# Mutating a minibinder against the XisI protein

The target is the XisI protein from Cyanophyceae.

Target sequence: MDRLEHYRESIKKFLKQYADSNQNSDISVQLVCDTENDRYLLLDIGWQNSRRVHDCIFHFDIIDGKIWLQENNTDLEIDEYLEEMGISPKEISLCAQVFRLRRVIVKQM

Starting binder sequence: SKDERELYILDVGIGSRIYELIFRVFPLPEGGILPVMIGKSPSISLKKAKRILKRNEEEIMSEFQELYNEVHLN

Co-folded model of the target and the binder:
């Protein structure tokens, strides 16, 4: 299995395992896989306290041979899970944006 | 002065959220700098914060060096 196919299978396996483990009666956990464009999403869809729930739990892309974690709305360390499948943390980008470094002077009490 | 403390705040965006990582920066005897994280937003785990720093180390160190030089070499 080539490296790209390994990424695809690993992402789908993770998302399916998460979905299977997190079902409940009010919220449907839906897996959306676009293998043609390598976009993989897990969504919460339903109703909670009379409010509409439509949230992205995870969003993975594969871009130029690299995994991009575009959204992780959980406390899970995704790279640790994928590492168990043979995907090094260096193969995963968290899409963290280093927006700004700023300097602050504070007076001590 | 002895009653002032210089802090550096790194703003990091992940998805729709922005987290603050708080550092002190120390000059090294042989030249260069050593940023030391002393705090963070409560909503990001220490493990996740450290991983972001390691993965973006080169870019982050460059940002620290540039700002440190701007402040201390003017």

Every structure and outcome here is a computer prediction of the interface, not a laboratory measurement.

## Leu7 to Gln and Ile9 to Trp

When Leu7 to Gln and Ile9 to Trp are introduced into the binder's first strand, predicted binding holds steady. Gln7 keeps the backbone hydrogen bonding to target Val104 and still lies against Val106. Trp9, like isoleucine, pairs with the backbone of target Arg102 and rests on Arg102 and Val104. Strand pairing uses main-chain atoms, which may explain why such different side chains fit. The starting design remains the parent sequence, the best so far and the basis of the next candidate.

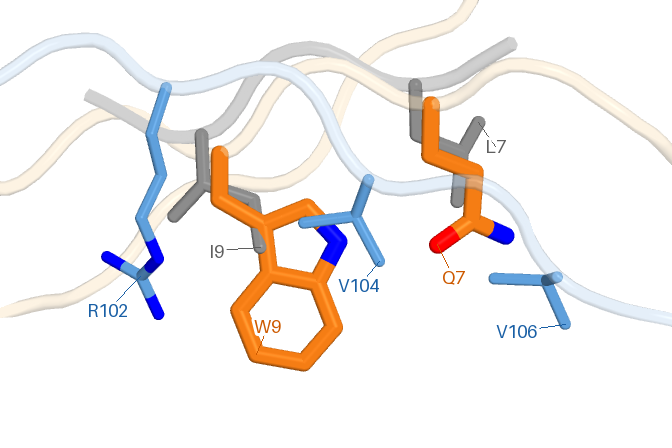
Ile9 to Trp and Leu7 to Gln beside target Arg102, Val104 and Val106, with old side chains gray, new ones orange and target residues blue. The close-ups each come from a single predicted structure, whose polar contacts are dashed; the discussion ignores those that don't recur across predictions.

## Asp11 to Glu

The Asp11 to Glu candidate is predicted to bind as well as the parent sequence. The longer acid preserves the salt bridge to target Arg102 and the backbone pairing with Arg100. It gives up the backbone bond to target Phe99 but leans on Arg100, an apparently even exchange. Asp11 stays.

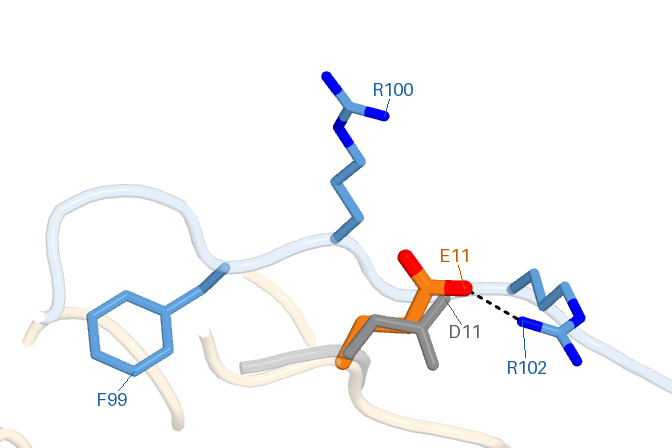
Asp11 to Glu with target Phe99, Arg100 and Arg102.

## Arg5 to Lys and Gly13 to Pro

Here Arg5 to Lys and Gly13 to Pro are examined, and modelled binding is unaffected. Lys5 reproduces arginine's backbone pairing with target Val106 and its contact with Gln108. Proline has no amide hydrogen to donate, and position 13 loses its backbone bond to target Gln97, touching Val98 instead. New contacts from binder Ser45 and Lys47 to target Asp75, and from binder Lys48 to target Asn72, may compensate. Neither mutation is kept.

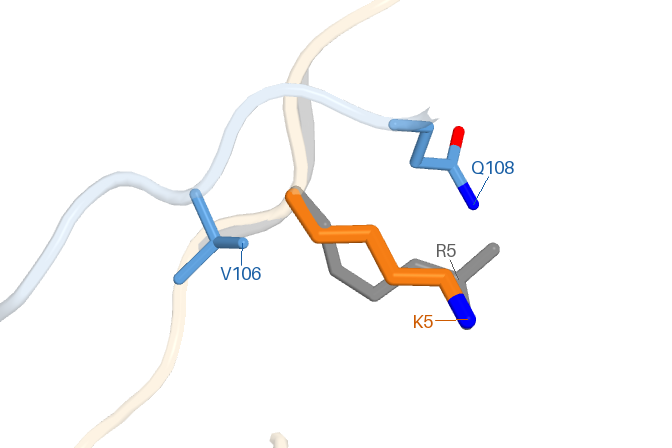
Arg5 to Lys near target Val106 and Gln108, with the old binder laid onto the new pose.

## Glu20 to Pro and Glu57 to Arg

Under Glu20 to Pro and Glu57 to Arg, predicted affinity is about level. Pro20, in the binder's second strand, cannot make glutamate's salt bridge to target Arg102, while helix position 57 has no lasting contact in either form. The bridge seems dispensable, perhaps because binder Asp11 also pairs with that arginine. The parent sequence stands.

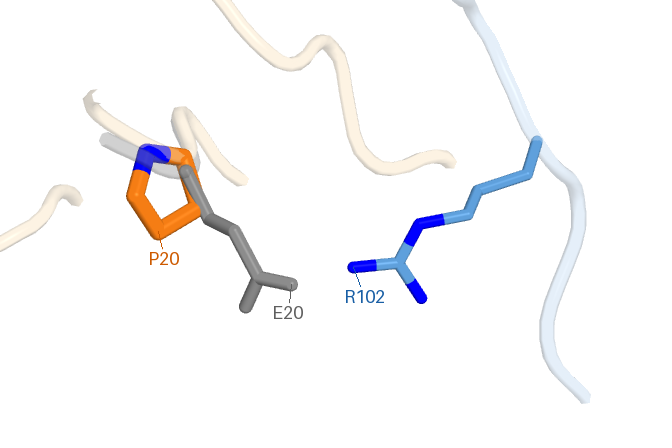
Glu20 to Pro with target Arg102.

## Lys47 to Arg and Val71 to Ile

When Lys47 to Arg and Val71 to Ile enter the binder's helix, computed binding changes little. Arg47 retains the positive charge but not lysine's salt bridge to target Glu80. Ile71 sits against target Arg103 as valine does. Exposed ion pairs compete with water and often contribute little, which may apply here. Both mutations are set aside.

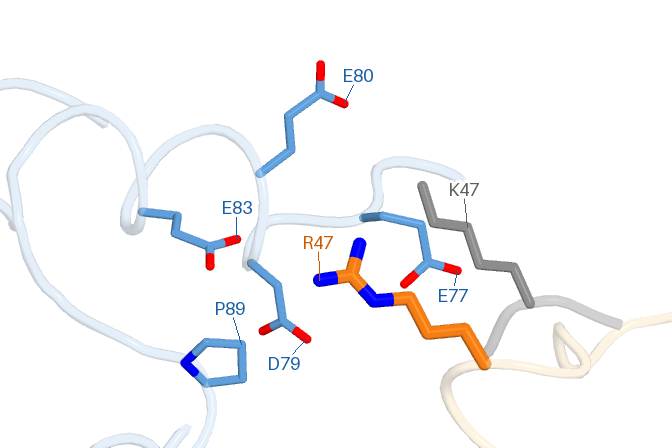
Lys47 to Arg with target Glu77, Asp79, Glu80, Glu83 and Pro89.

## Tyr8 to Gln and Arg55 to Leu

The candidate with Tyr8 to Gln and Arg55 to Leu is expected to match the parent sequence in binding. Tyr8 rests on target Arg103, whereas Gln8 only grazes that region. Arg55, in the helix, forms a salt bridge with target Asp79 and hydrogen bonds to the backbone of Pro89 and Ile92, and leucine replaces none of this. The contacts do not explain why these losses cost so little. Neither mutation is adopted.

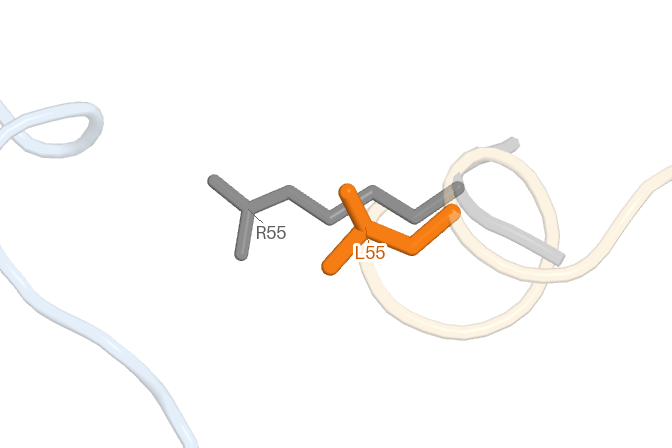
Arg55 to Leu, with the old binder laid onto the new pose and no target residue near enough to draw.

## Arg55 to Glu

Here Arg55 to Glu is examined alone, and predicted binding is enhanced. Glu55 makes no lasting target contact, but binder Arg51, a helical turn away, takes over the hydrogen bonds to the backbone of target Pro89 and Ile92. Arginine is a good donor for backbone carbonyls. Plausibly, an acid at 55 removes repulsion between the neighboring arginines and helps orient Arg51, while leucine could offer no such attraction. This candidate becomes the parent sequence.

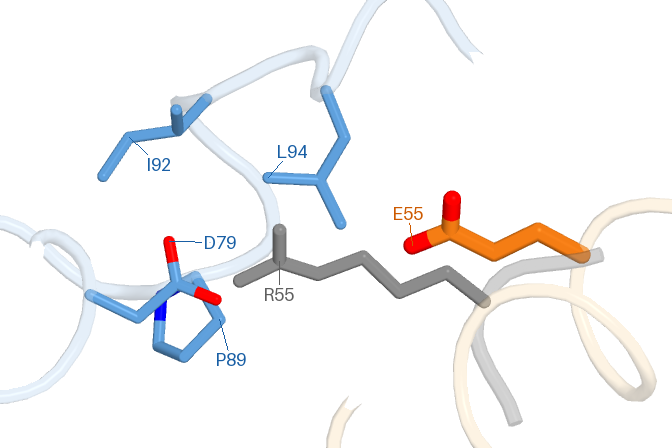
Arg55 to Glu with target Asp79, Pro89, Ile92 and Leu94.

## Ile18 to Val

Under Ile18 to Val, modelled affinity holds steady. Both branched side chains suit the binder's second strand, and both reach the ring of target Phe99. Isoleucine's extra carbon appears unnecessary for this hydrophobic contact. The parent sequence keeps Ile18.

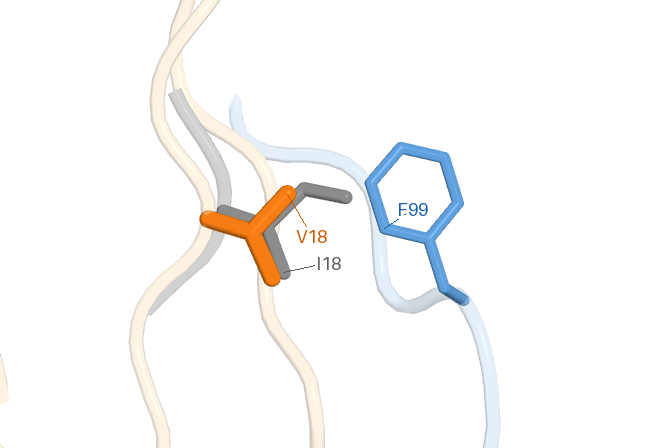
Ile18 to Val against target Phe99.

## Asp3 to Phe

When Asp3 to Phe is introduced at the start of the binder's first strand, predicted binding stays about the same. Either residue hydrogen bonds to target Gln108 through the backbone, and the ring finds no steady contact of its own. The position seems to serve through its main chain, and Asp3 remains.

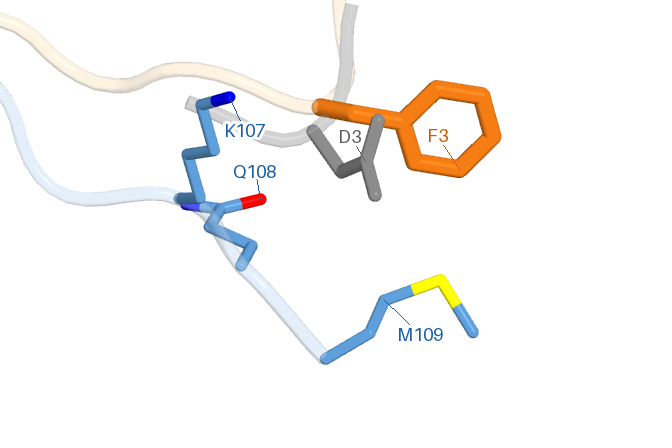
Asp3 to Phe near target Lys107, Gln108 and Met109.

## Tyr8 to Phe and Phe64 to Tyr

The candidate combining Tyr8 to Phe and Phe64 to Tyr is, by prediction, as good a binder as the parent sequence. Phe8 holds the contact with target Arg103 and adds Leu101. In the helix, Tyr64 covers target Leu101 as phenylalanine does. Each mutation preserves the ring, which presumably matters more for packing than the hydroxyl. Neither is carried forward.

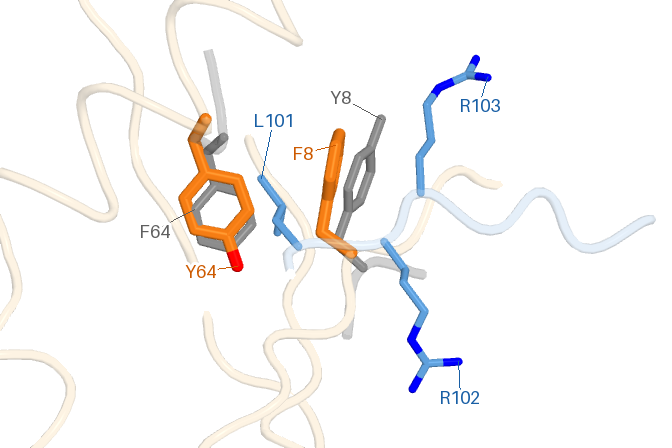
Tyr8 to Phe and Phe64 to Tyr around target Leu101, Arg102 and Arg103.

## Glu59 to Asp

Here Glu59 to Asp is examined, and computed binding is essentially unaffected. Glu59 reaches from the helix to target Val98, but the shorter aspartate does not. A charged residue is an imperfect partner for valine, so the lost contact is probably minor. Glu59 stays.

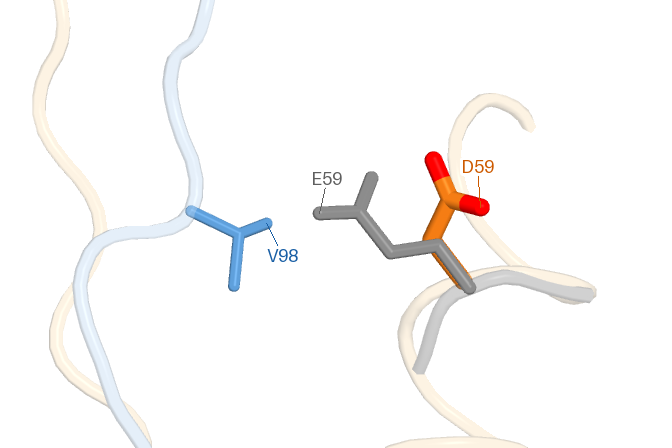
Glu59 to Asp with target Val98.

## Leu7 to Phe and Arg17 to Lys

Under Leu7 to Phe and Arg17 to Lys, expected affinity is little changed. Phe7 maintains the backbone pairing with target Val104 and the contact with Val106. Arg17, in the second strand, hydrogen bonds to target Asn73 and Thr74 and forms a salt bridge with Asp75, while Lys17 only brushes Asn73. This polar network on a target loop seems to add little. The parent sequence is retained.

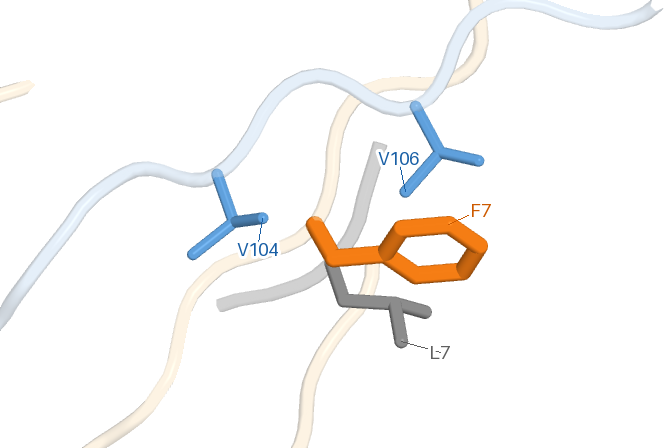
Leu7 to Phe beside target Val104 and Val106.

## Leu10 to Arg and Phe64 to Trp

When Leu10 to Arg and Phe64 to Trp are introduced, predicted binding declines sharply, and the binder can no longer be placed with confidence. In the parent sequence, Leu10 touches target Val98 and Leu101, and Phe64 meets Leu101 from the helix. A charge in this hydrophobic cluster could be costly, and tryptophan could crowd it, but the two effects cannot be separated. Both mutations are discarded.

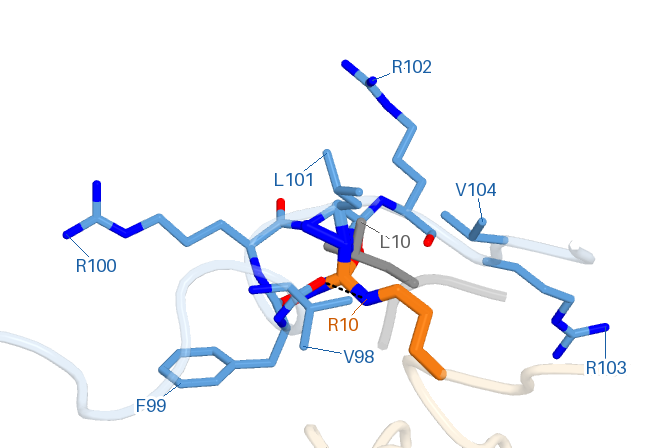
Leu10 to Arg with the target stretch from Val98 to Val104.

## Ser45 to Trp

The Ser45 to Trp candidate is modelled as binding on a par with the parent sequence. Serine, in a binder loop, hydrogen bonds to target Glu77, and tryptophan lies against the same residue instead. The site apparently has room for a large ring without rewarding it, so Ser45 remains.

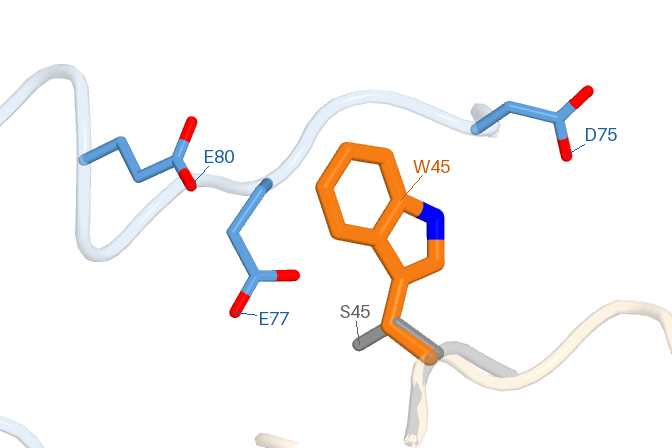
Ser45 to Trp near target Asp75, Glu77 and Glu80.

## Val12 to Asn and Phe64 to Lys

Here Val12 to Asn and Phe64 to Lys are examined, and predicted binding is greatly diminished, with no reliable placement of the binder. Val12 only skims target Ala96, Gln97 and Phe99, though asparagine may support the binder's strand less well. Lys64 puts a charge where a ring covered target Leu101. Both large declines involve Phe64, where tyrosine is tolerated, but each includes another mutation, so its role remains an inference. The parent sequence stands.

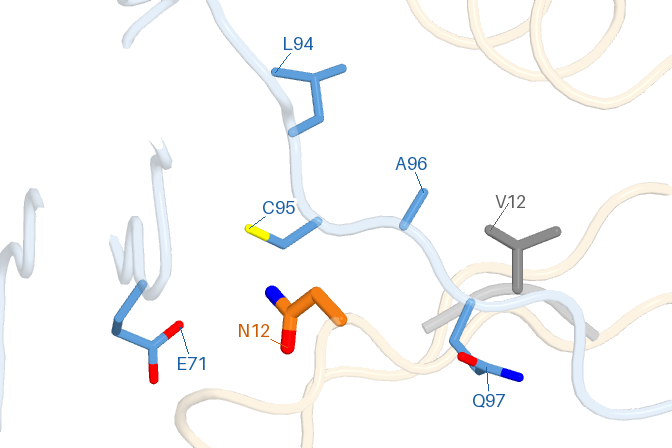
Val12 to Asn, laid onto the earlier design's pose, with target Glu71, Leu94, Cys95, Ala96 and Gln97.

## Leu7 to Val and Leu10 to Phe

Under Leu7 to Val and Leu10 to Phe, computed affinity holds steady. Val7 keeps its backbone pairing while its side-chain contact shifts from target Val106 to Val104. Phe10 retains target Val98 and Leu101 and also reaches Arg100. Position 10 can therefore accept a larger residue, at least a hydrophobic one. Neither mutation is kept.

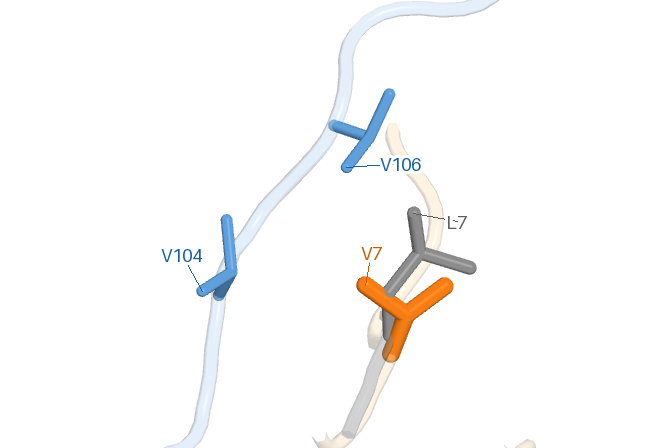
Leu7 to Val beside target Val104 and Val106.

## Asn56 to Val and Glu63 to Met

When Asn56 to Val and Glu63 to Met are introduced into the helix, predicted binding improves greatly. Asn56 hardly reaches target Val98, whereas Val56 settles against it. Glu63 touches target Leu101, whereas flexible Met63 spans Val98, Arg100 and Leu101. Replacing polar groups with hydrophobic ones probably buries this patch more favorably, although neither mutation can be credited alone.

Nearby, binder Glu55 now hydrogen bonds to target Ser93 and the backbone of Leu94, and binder Ile14 meets Leu94. Binder Leu10 and Ile52 lose their contacts with target Val98 and Ala96, respectively. This candidate becomes the parent sequence.

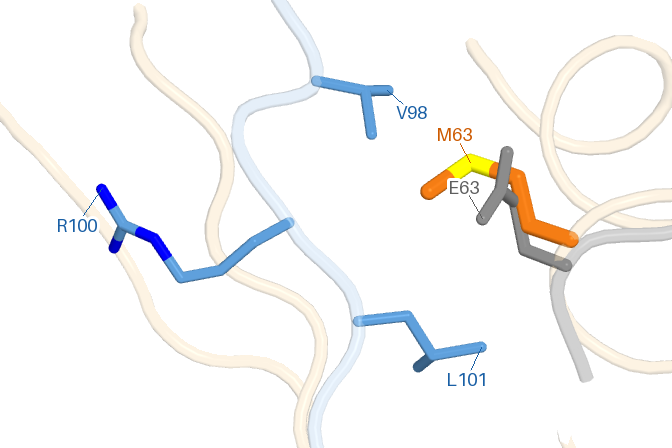
Glu63 to Met with target Val98, Arg100 and Leu101.

## Leu67 to Arg

The Leu67 to Arg candidate is predicted to bind about as well as the parent sequence. Arg67 keeps leucine's contact with target Leu101 but loses Arg102, and binder Tyr8 now touches Leu101 too. Arginine's carbon chain may do the packing while its charge reaches water, so a charged residue near this patch is not always harmful. Leu67 stays.

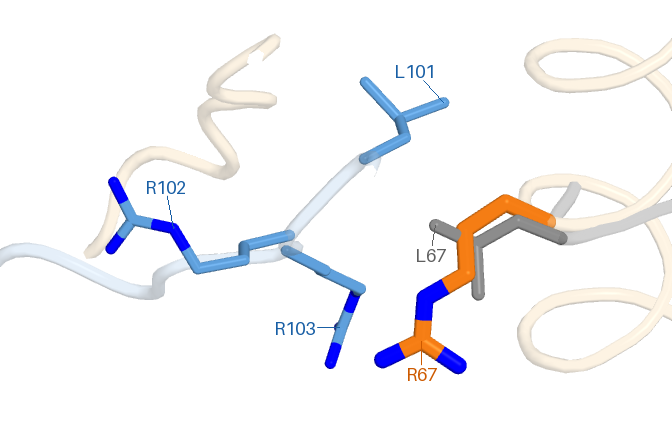
Leu67 to Arg with target Leu101, Arg102 and Arg103.

## Tyr8 to Trp and Met63 to Leu

Here Tyr8 to Trp and Met63 to Leu are examined, and modelled binding is largely unaffected. Trp8 adds target Leu101 to the contact with Arg103, while Leu63 holds Leu101 but lets go of Val98 and Arg100. Hydrophobic character at 63 may matter more than methionine's reach, or tryptophan may offset the loss. Neither mutation is adopted.

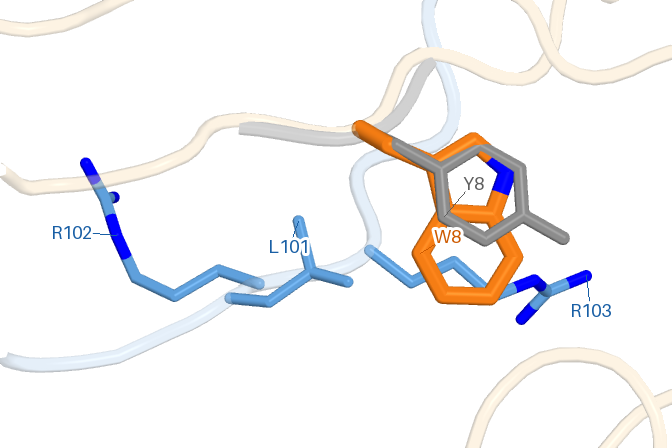
Tyr8 to Trp with target Leu101, Arg102 and Arg103.

## The final design and the target's preferences

The best design carries Arg55 to Glu, Asn56 to Val and Glu63 to Met. It is predicted to bind far better than the starting design, with a confidently modelled interface.

Final binder sequence: SKDERELYILDVGIGSRIYELIFRVFPLPEGGILPVMIGKSPSISLKKAKRILKEVEEEIMSMFQELYNEVHLN

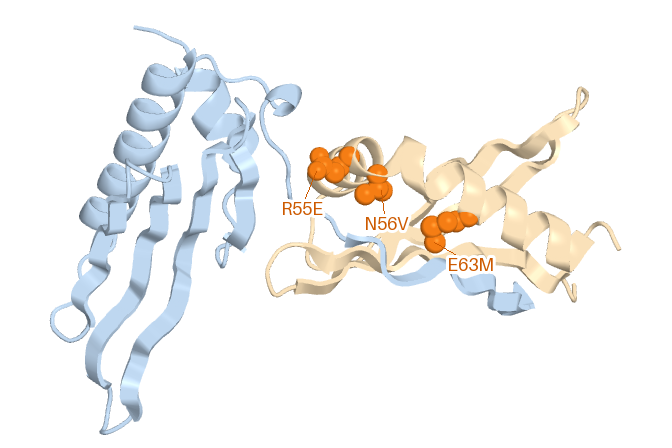
The final complex, with the target pale blue, the binder pale orange and the side chains that differ from the start as orange spheres.

The predictions favor a binder strand that pairs with the target's backbone from Gln97 to Gln108, through binder positions 3, 5, 7, 9, 11 and 13. Side chains here are fairly permissive, especially at 3, 7 and 9, and either acid at 11 pairs with target Arg102.

They also favor hydrophobic cover for target Val98 and Leu101: valine at binder position 56 together with methionine or perhaps leucine at 63, leucine or phenylalanine at 10, and phenylalanine or tyrosine at 64. Beside this patch, they favor Glu55 with Arg51, which engage the target from Pro89 to Leu94. The outlying polar contacts of binder positions 17, 20, 45 and 47 appear individually expendable.

The combinations to avoid are Arg10 with Trp64 and Asn12 with Lys64. The likely lesson is to keep charge and excess bulk out of the center of the hydrophobic cluster, while its rim can be more forgiving.